# Minibinder design against a HicB-like antitoxin domain

The target is the HicB-like antitoxin domain-containing protein from Rhodospirillales.

Target sequence: MAARYYPAILEKSSTGFGVHFPDLDGCTSAGETMEQAAANAEEALALHLSGMRKDGDRIPEPTPLDQVRADPDVTEAARILVRADLPAGRCAST

Starting binder: QEISEEGLAAFFKSMVEEFSNPDKSLSDKLRKLNLLFYEIVPAIKDNPELLKVGMPLLKEIIKSPELDRVERRFFRQNYKELRRLLKKAERRQ

Modelled complex:
Amino acid sequence: MAARYYPAILEKSSTGFGVHFPDLDGCTSAGETMEQAAANAEEALALHLSGMRKDGDRIPEPTPLDQVRADPDVTEAARILVRADLPAGRCAST
Amino acid sequence: QEISEEGLAAFFKSMVEEFSNPDKSLSDKLRKLNLLFYEIVPAIKDNPELLKVGMPLLKEIIKSPELDRVERRFFRQNYKELRRLLKKAERRQ
């Protein structure tokens, strides 16, 4: 297993926080607080990547946090790095 | 990860009702959507009939004027993931 760190964007909503990953469409989480949203993002990332691996999908490399572009349609409350553990190498079997 | 077909259908209907109600908190709504992708989608990803039920309901929610920008982004991203999974399941047939 090798650690990868994906950038995640937290957005404040009227009652809490939503999280999305710029590199991973459809990988999202939420929480009432920033801390809860970040904790839930860890679980969401692990499940999303596990599903992609089981489907044989190519897993995108993380964008470095300092290279994530601001999106004018996103009101960022925070940017965080979220850890995922993946098998090393490209020839891992399913 | 035992998801019954009846439980799944009830879950989607409850999501539609919850997201059509402006009195429900955003956090409760997002927790249900996270439950969808955390537990439910992994269990149903090879069942195109259940995926087909969920997509139009999610699209209906996305069009709701009750959503704020964060909620709408969340649902759009999840809709894209369901569409991806459905296309994969249809190719396996």
């Amino acid at each position: 297993m090798a650690a990868r760190y994906y950038p995640a964007i937290l957005e404040k909503s009227s009652t809490g926080f939503g999280v999305h990953f710029p590199d991973l469409d459809g990988c999202t989480s939420a929480g009432e607080t920033m801390e809860q949203a970040a904790a839930n993002a860890e679980e969401a990332l692990a499940l999303h990547l596990s599903g992609m691996r089981k489907d044989g999908d190519r897993i995108p490399e993380p964008t470095p946090l300092d290279q994530v572009r601001a999106d004018p349609d996103v009101t960022e409350a925070a940017r965080i790095l979220v850890r995922a553990d993946l098998p090393a190498g490209r020839c891992a079997s399913t | 990860q035992e998801i019954s077909e009846e439980g799944l259908a009830a879950f989607f209907k409850s999501m539609v009702e919850e997201f059509s109600n402006p009195d429900k908190s955003l956090s409760d709504k997002l927790r249900k959507l996270n439950l969808l992708f955390y537990e439910i989608v992994p269990a149903i990803k090879d069942n195109p009939e259940l995926l087909k039920v969920g997509m139009p309901l999610l699209k209906e929610i996305i069009k709701s004027p009750e959503l704020d920008r964060v909620e709408r982004r969340f649902f759009r991203q999840n809709y894209k993931e369901l569409r991806r999974l459905l296309k994969k399941a249809e190719r396996r047939q």

All structures and binding effects described here are computed predictions, not measurements.

## Binder helices 2 and 4

Round 1 makes L26R in helix 2 and F74H and E81D in helix 4 of the starting binder, which has no reliable pose to read contacts from. The variant is predicted to bind worse. It also lacks a settled pose, so contacts offer no explanation, and the start remains the reference.

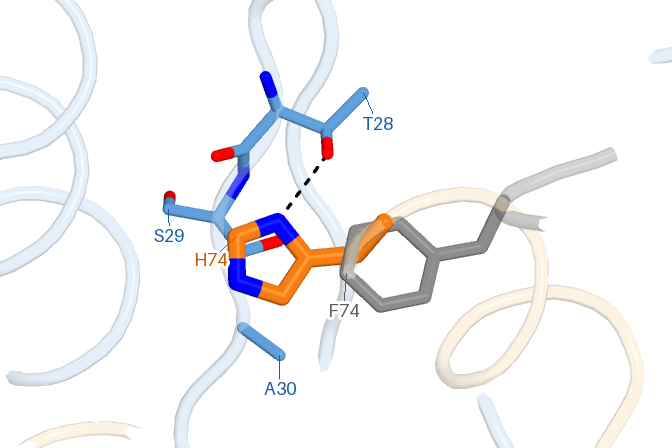
F74H near target Thr28, Ser29 and Ala30, with the old side chain gray, the new one orange and target residues blue. Here and below, any dashes link polar atoms that lie close in one sampled model; the text goes by what most predictions agree on, which may be fewer bonds.

Round 2 makes Y38Q in helix 2, where the tyrosine has no defined partner. The predicted result is a large gain in binding. A pose emerges with Gln38 against target Leu47, perhaps because a slim, flexible side chain fits where an aromatic ring does not. This becomes the reference.

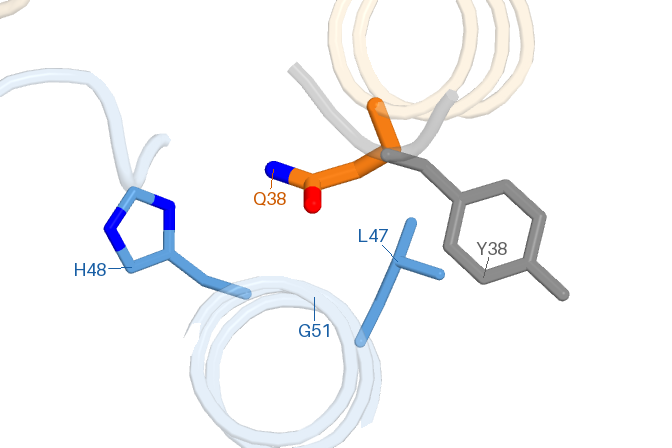
Y38Q near target Leu47, His48 and Gly51, with the old binder laid onto the new pose.

Round 3 combines R31K, Q38N and E81P. Binder Arg31 bonds to target Asn40 and Glu43, Gln38 meets target Leu47, and Glu81 rests on target Asp25. With these in place, modelled binding is far worse, and the pose dissolves. Shortened side chains or a helix-breaking proline could be responsible.

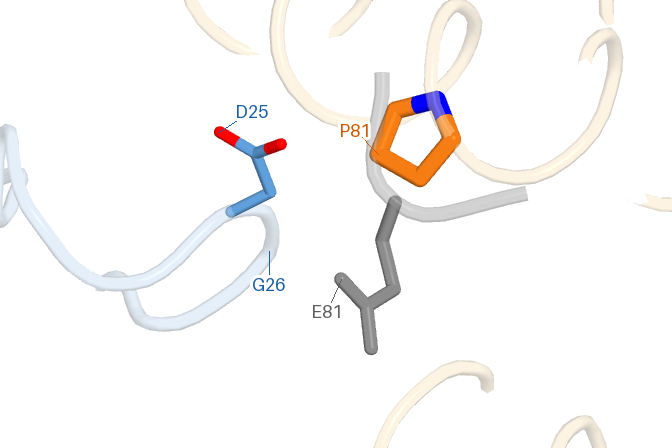
E81P near target Asp25 and Gly26.

Round 4 tests S27A, K45R and Q77S. Binder Ser27 grazes the target around Ala30, Lys45 lies on target Asp55, and Gln77 packs against target His20 and Thr28. The predicted grip neither tightens nor loosens. Arg45 gains a salt bridge to target Asp55 while Ser77 gives up the packing, so effects may cancel. The reference stays.

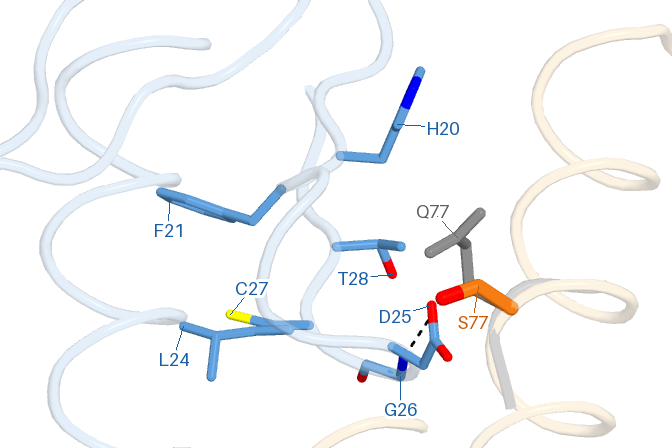
Q77S near target His20, Gly26 and Thr28.

Round 5 introduces L26F, R31Y and D68N. Binder Leu26 contacts target Ala30, Arg31 pairs with target Glu43, and Asp68 skims the target's Ser13 to Thr15 loop. Predicted affinity falls sharply, with no settled pose. Added bulk and lost charge are both plausible causes.

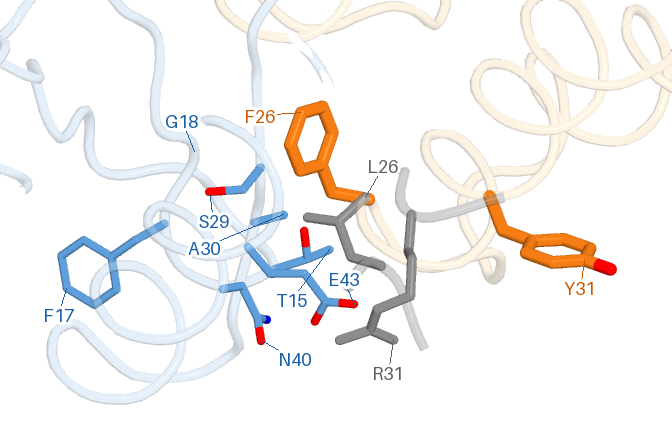
L26F and R31Y near target Ala30, Asn40 and Glu43.

## The target's Ser13 loop and Leu47 helix

Round 6 makes R69P early in helix 4, where the arginine lies on target Glu11 and hydrogen-bonds to the backbone of target Lys12. The interface is predicted to bind worse. Pro69 only brushes target Glu11, and its rigid ring may position this end of the helix poorly.

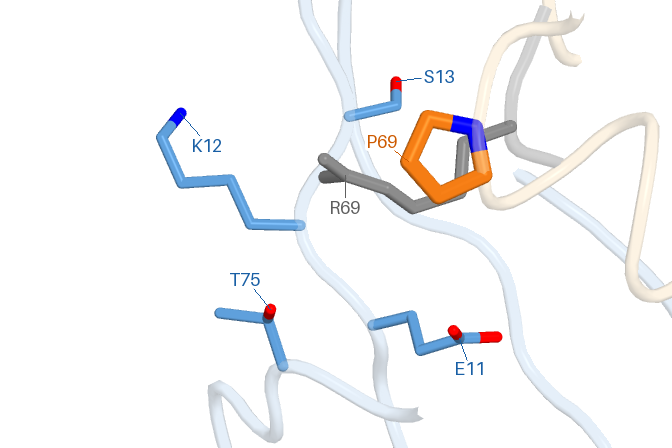
R69P near target Glu11, Lys12 and Ser13.

Round 7 tests Q38S, replacing the glutamine that rests on target Leu47. Computed binding shows a large loss, and the pose disappears. Serine is probably too short to fill this site, although the starting tyrosine shows that size alone is not enough.

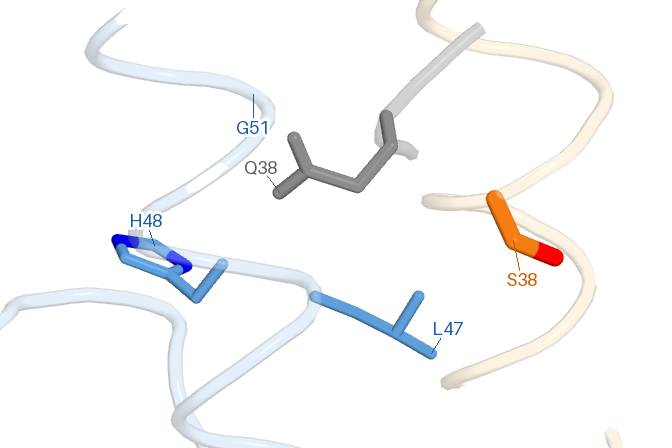
Q38S near target Leu47, His48 and Gly51.

Round 8 makes D68H in the loop before helix 4, where the aspartate lightly touches target Ser13, Ser14 and Thr15. With histidine in place, the target is predicted to be engaged less well, with no reliable pose. Such faint contacts explain little, but aspartate may help cap the helix.

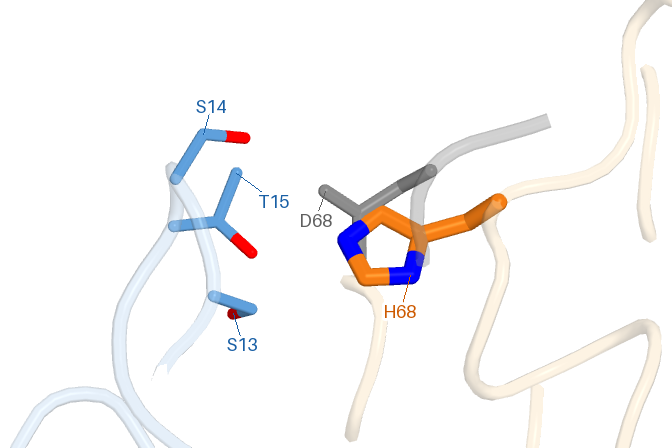
D68H near target Ser13, Ser14 and Thr15.

## The acidic patch around target Asp55

Round 9 combines K45R, Q77S and E81L. Binder Lys45 contacts target Asp55, Gln77 meets target His20, Gly26 and Thr28, and Glu81 sits on target Asp25, close to target Asp57. The predicted grip tightens. Arg45 bridges to both Asp55 and Asp57 of the target, Ser77 bonds to target Gly26, and Leu81 keeps the packing. Since the first two mutations brought no gain alongside S27A, relief of charge repulsion by E81L is a likely contributor. All three carry forward.

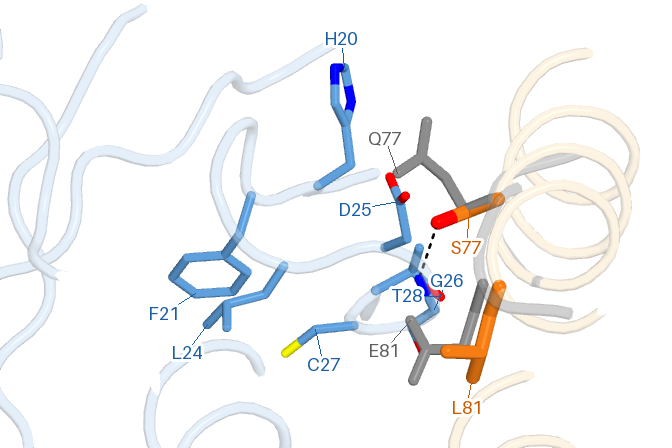
Q77S and E81L near target Asp25, Gly26 and Thr28.

Round 10 tests K24A, S25T and P42S. Binder Lys24 has no steady partner, Ser25 grazes target Glu32, and Pro42 grazes target Asp55. Predicted affinity rises. Ser42 hydrogen-bonds to target Asp55, which proline cannot do, and binder Ser27 gains a bond to target Asn40. These bonds may explain the gain, though no mutation is isolated. This is the new reference.

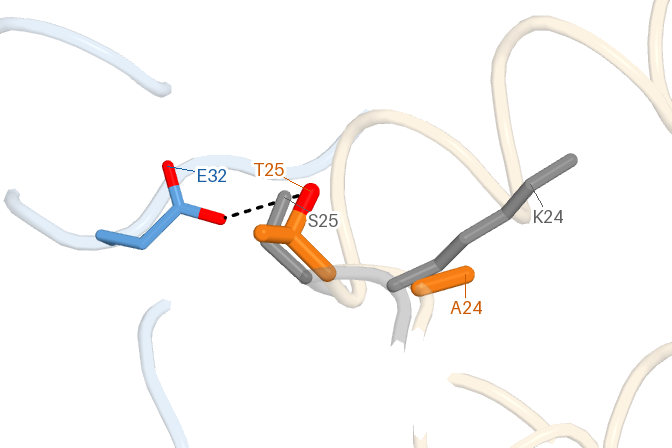
S25T and K24A near target Glu32.

Round 11 introduces S42K, R45M and D68G. Binder Ser42 and Arg45 hold target Asp55, Arg45 also reaches target Asp57, and Asp68 now bonds to target Ser13 and Ser14. The interface is predicted to bind far worse. Lys42 and Gly68 have no steady contacts and Met45 forms no salt bridges, so polar anchors seem to fail at both ends of the site.

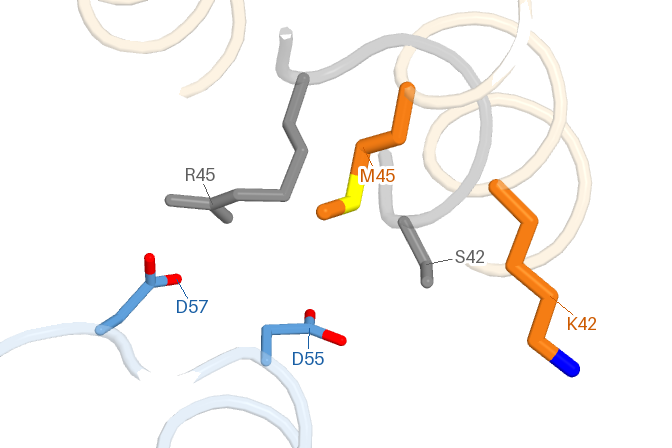
R45M and S42K near target Asp55 and Asp57.

## The target's strands and their loops

Round 12 makes T25Q and L26Y, where the threonine brushes target Glu32 and the leucine packs on target Ala30. The computed result is a loss in binding. Tyr26 reaches target Ser13 and Gly16, but binder Ser27 and Arg31 lose their bonds to target Asn40, and binder Asp68 its bond to target Ser13. The ring may displace helix 2.

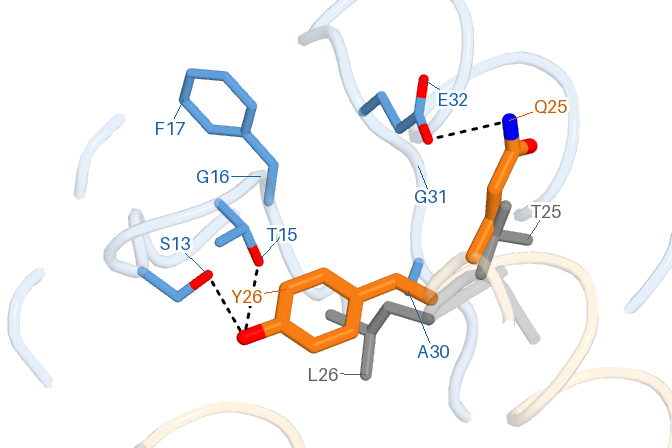
L26Y and T25Q near target Ser13, Gly16, Ala30 and Glu32.

Round 13 tests R69V, removing the arginine that contacts target Glu11 and Lys12. With valine in place, the target is predicted to be engaged better. Val69 packs against target Ser13, and binder Leu26 and Ser27 gain bonds to target Glu32, suggesting a slightly reseated binder. Valine and proline both lose the bond to target Lys12, so that loss alone cannot explain round 6. R69V is kept.

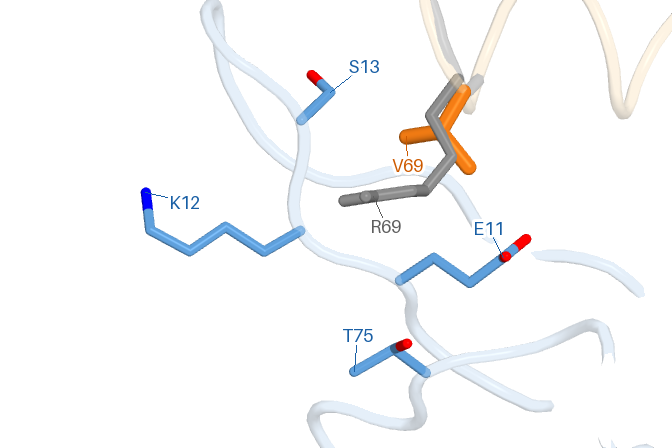
R69V near target Glu11, Lys12 and Ser13.

Round 14 combines Q38T, S42V and V70F. These binder positions contact target Leu47, Asp55 and Gly18, respectively. The modelled grip loosens. Phe70 spreads across the target from Glu11 to Gly18 and Thr38 still meets target Leu47, but Val42 cannot hydrogen-bond to target Asp55, and binder Ser27 loses bonds. The extra packing apparently does not compensate.

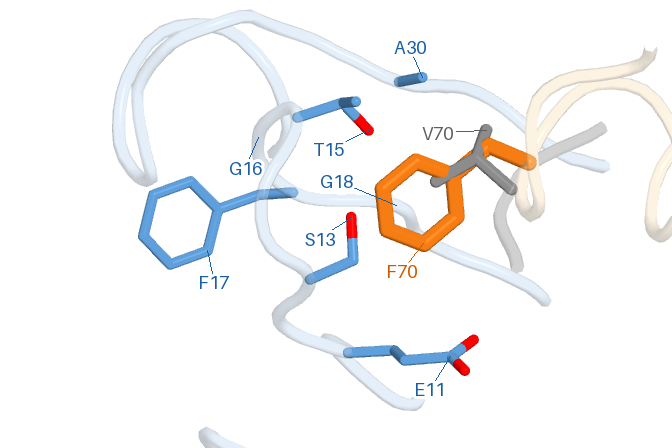
V70F near target Glu11, Ser13, Phe17 and Gly18.

Round 15 introduces L35M, R73Y and L81M. Binder Leu35 grazes target Leu47, Arg73 forms a salt bridge with target Glu11 and bonds to the backbone of target Asp73, and Leu81 covers target Asp25 and Gly26. Predicted affinity falls steeply. Tyr73 bonds to target His20 but loses both of arginine's polar links, and Met81 makes only glancing contact. Either change could contribute.

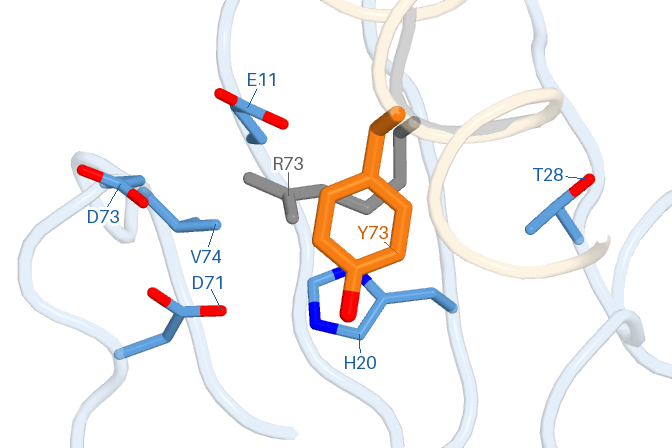
R73Y near target Glu11, His20, Asp73 and Val74.

Round 16 pairs R31H with V70F. Binder Arg31 holds target Asn40 and Glu43, and Val70 sits on target Gly18. The variant is predicted to bind worse. His31 only skims target Glu43, and although Phe70 again packs widely, the binder's bonds to target Glu32 disappear. Both variants with Phe70 lose ground, but neither isolates it.

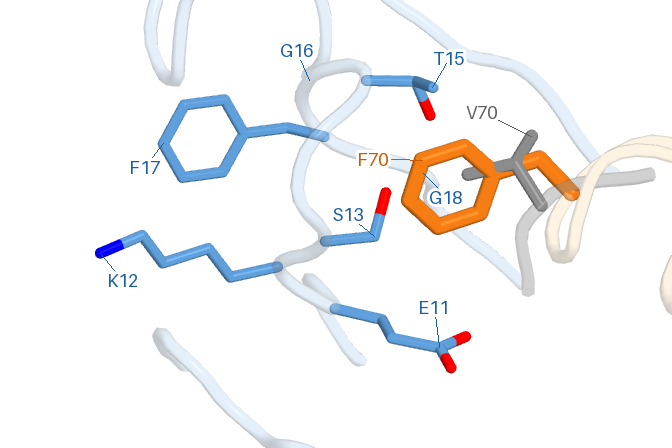
V70F near target Glu11, Ser13, Gly16 and Gly18.

Round 17 tests L30F and P56A. Binder Leu30 lies across target Thr28, Ser29 and Ala30, while Pro56 in helix 3 has no steady target contact. Computed binding shows a gain. Phe30 touches the same residues, and two hydrogen bonds nearby are lost, so the contacts do not explain it. Fuller coverage of the strand or a steadier helix 3 might. Both mutations are kept.

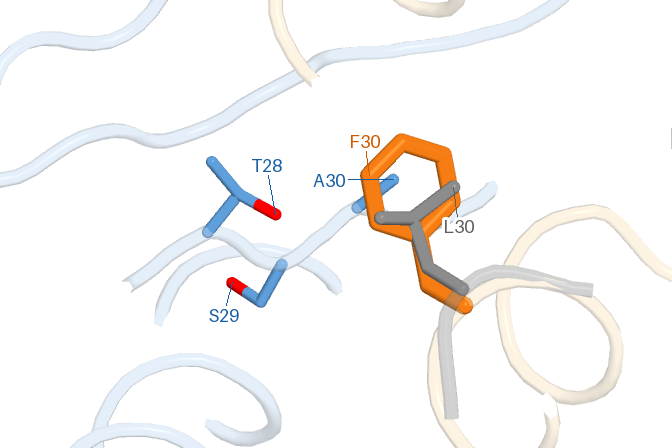
L30F near target Thr28, Ser29 and Ala30.

## The salt bridges

Round 18 makes K88R in helix 4, where the lysine pairs with target Asp57. With arginine in place, the target is predicted to be engaged about equally well. The salt bridge persists, suggesting that either positive side chain serves. The reference stays.

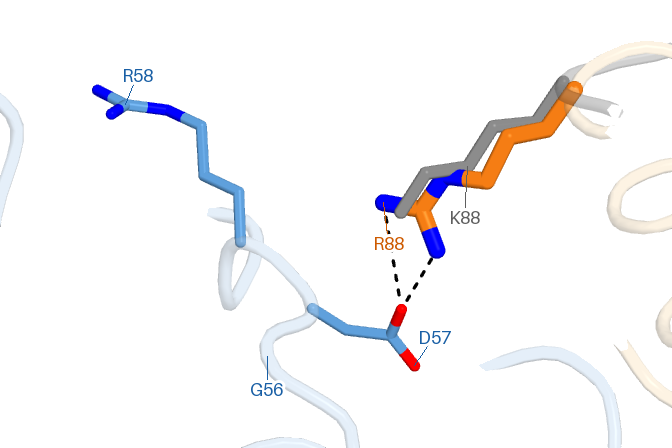
K88R near target Gly56, Asp57 and Arg58.

Round 19 combines R31K, R84K and K88R, at positions paired with target Glu43, Asp25 and Asp57, respectively. The predicted grip is essentially unchanged, and the reference stays. All three salt bridges survive, though Lys31 loses the bond to target Asn40. This makes R31K an unlikely sole cause of the loss in round 3.

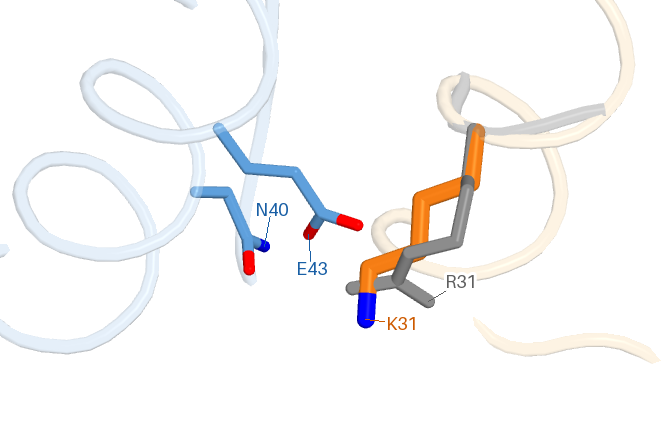
R31K near target Asn40 and Glu43.

## What the target favors

The best design comes from round 17 and is predicted to bind far better than the start, with a confident interface. It carries K24A, S25T, L30F, Y38Q, P42S, K45R, P56A, R69V, Q77S and E81L.

Final binder: QEISEEGLAAFFKSMVEEFSNPDATLSDKFRKLNLLFQEIVSAIRDNPELLKVGMALLKEIIKSPELDVVERRFFRSNYKLLRRLLKKAERRQ

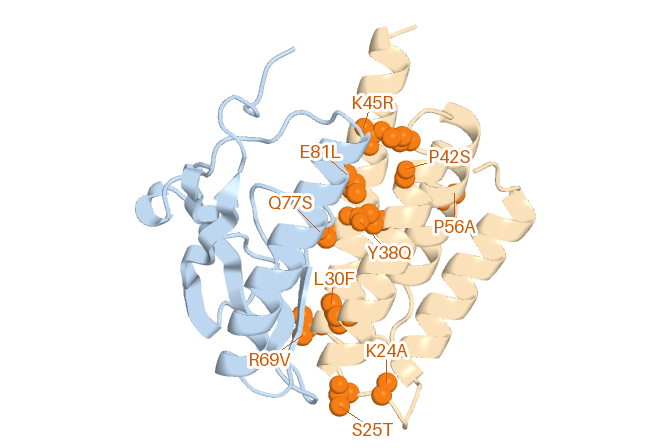
The final complex, with the target pale blue, the binder pale orange and side chains that differ from the start as orange spheres.

The predictions favor glutamine at binder position 38, packing on target Leu47 and bonding to its backbone, over tyrosine or serine. They also favor compact valine at 69, against target Ser13. The best design lays Leu26 and Phe30 on the target strand around Ala30, and uses small hydroxyl side chains at 27, 42 and 77 to reach target Glu32, Asp55 and Gly26.

This acidic surface is best matched by positive side chains at binder positions 31, 45, 73, 84 and 88, with lysine and arginine apparently interchangeable at 31, 84 and 88. Position 81 appears to suit leucine better than an acid. The predictions argue against histidine at 68, proline at 69 and giving up salt bridges. Aromatic rings at 26 and 70 also deserve caution, since variants carrying them fare worse even when they add contacts.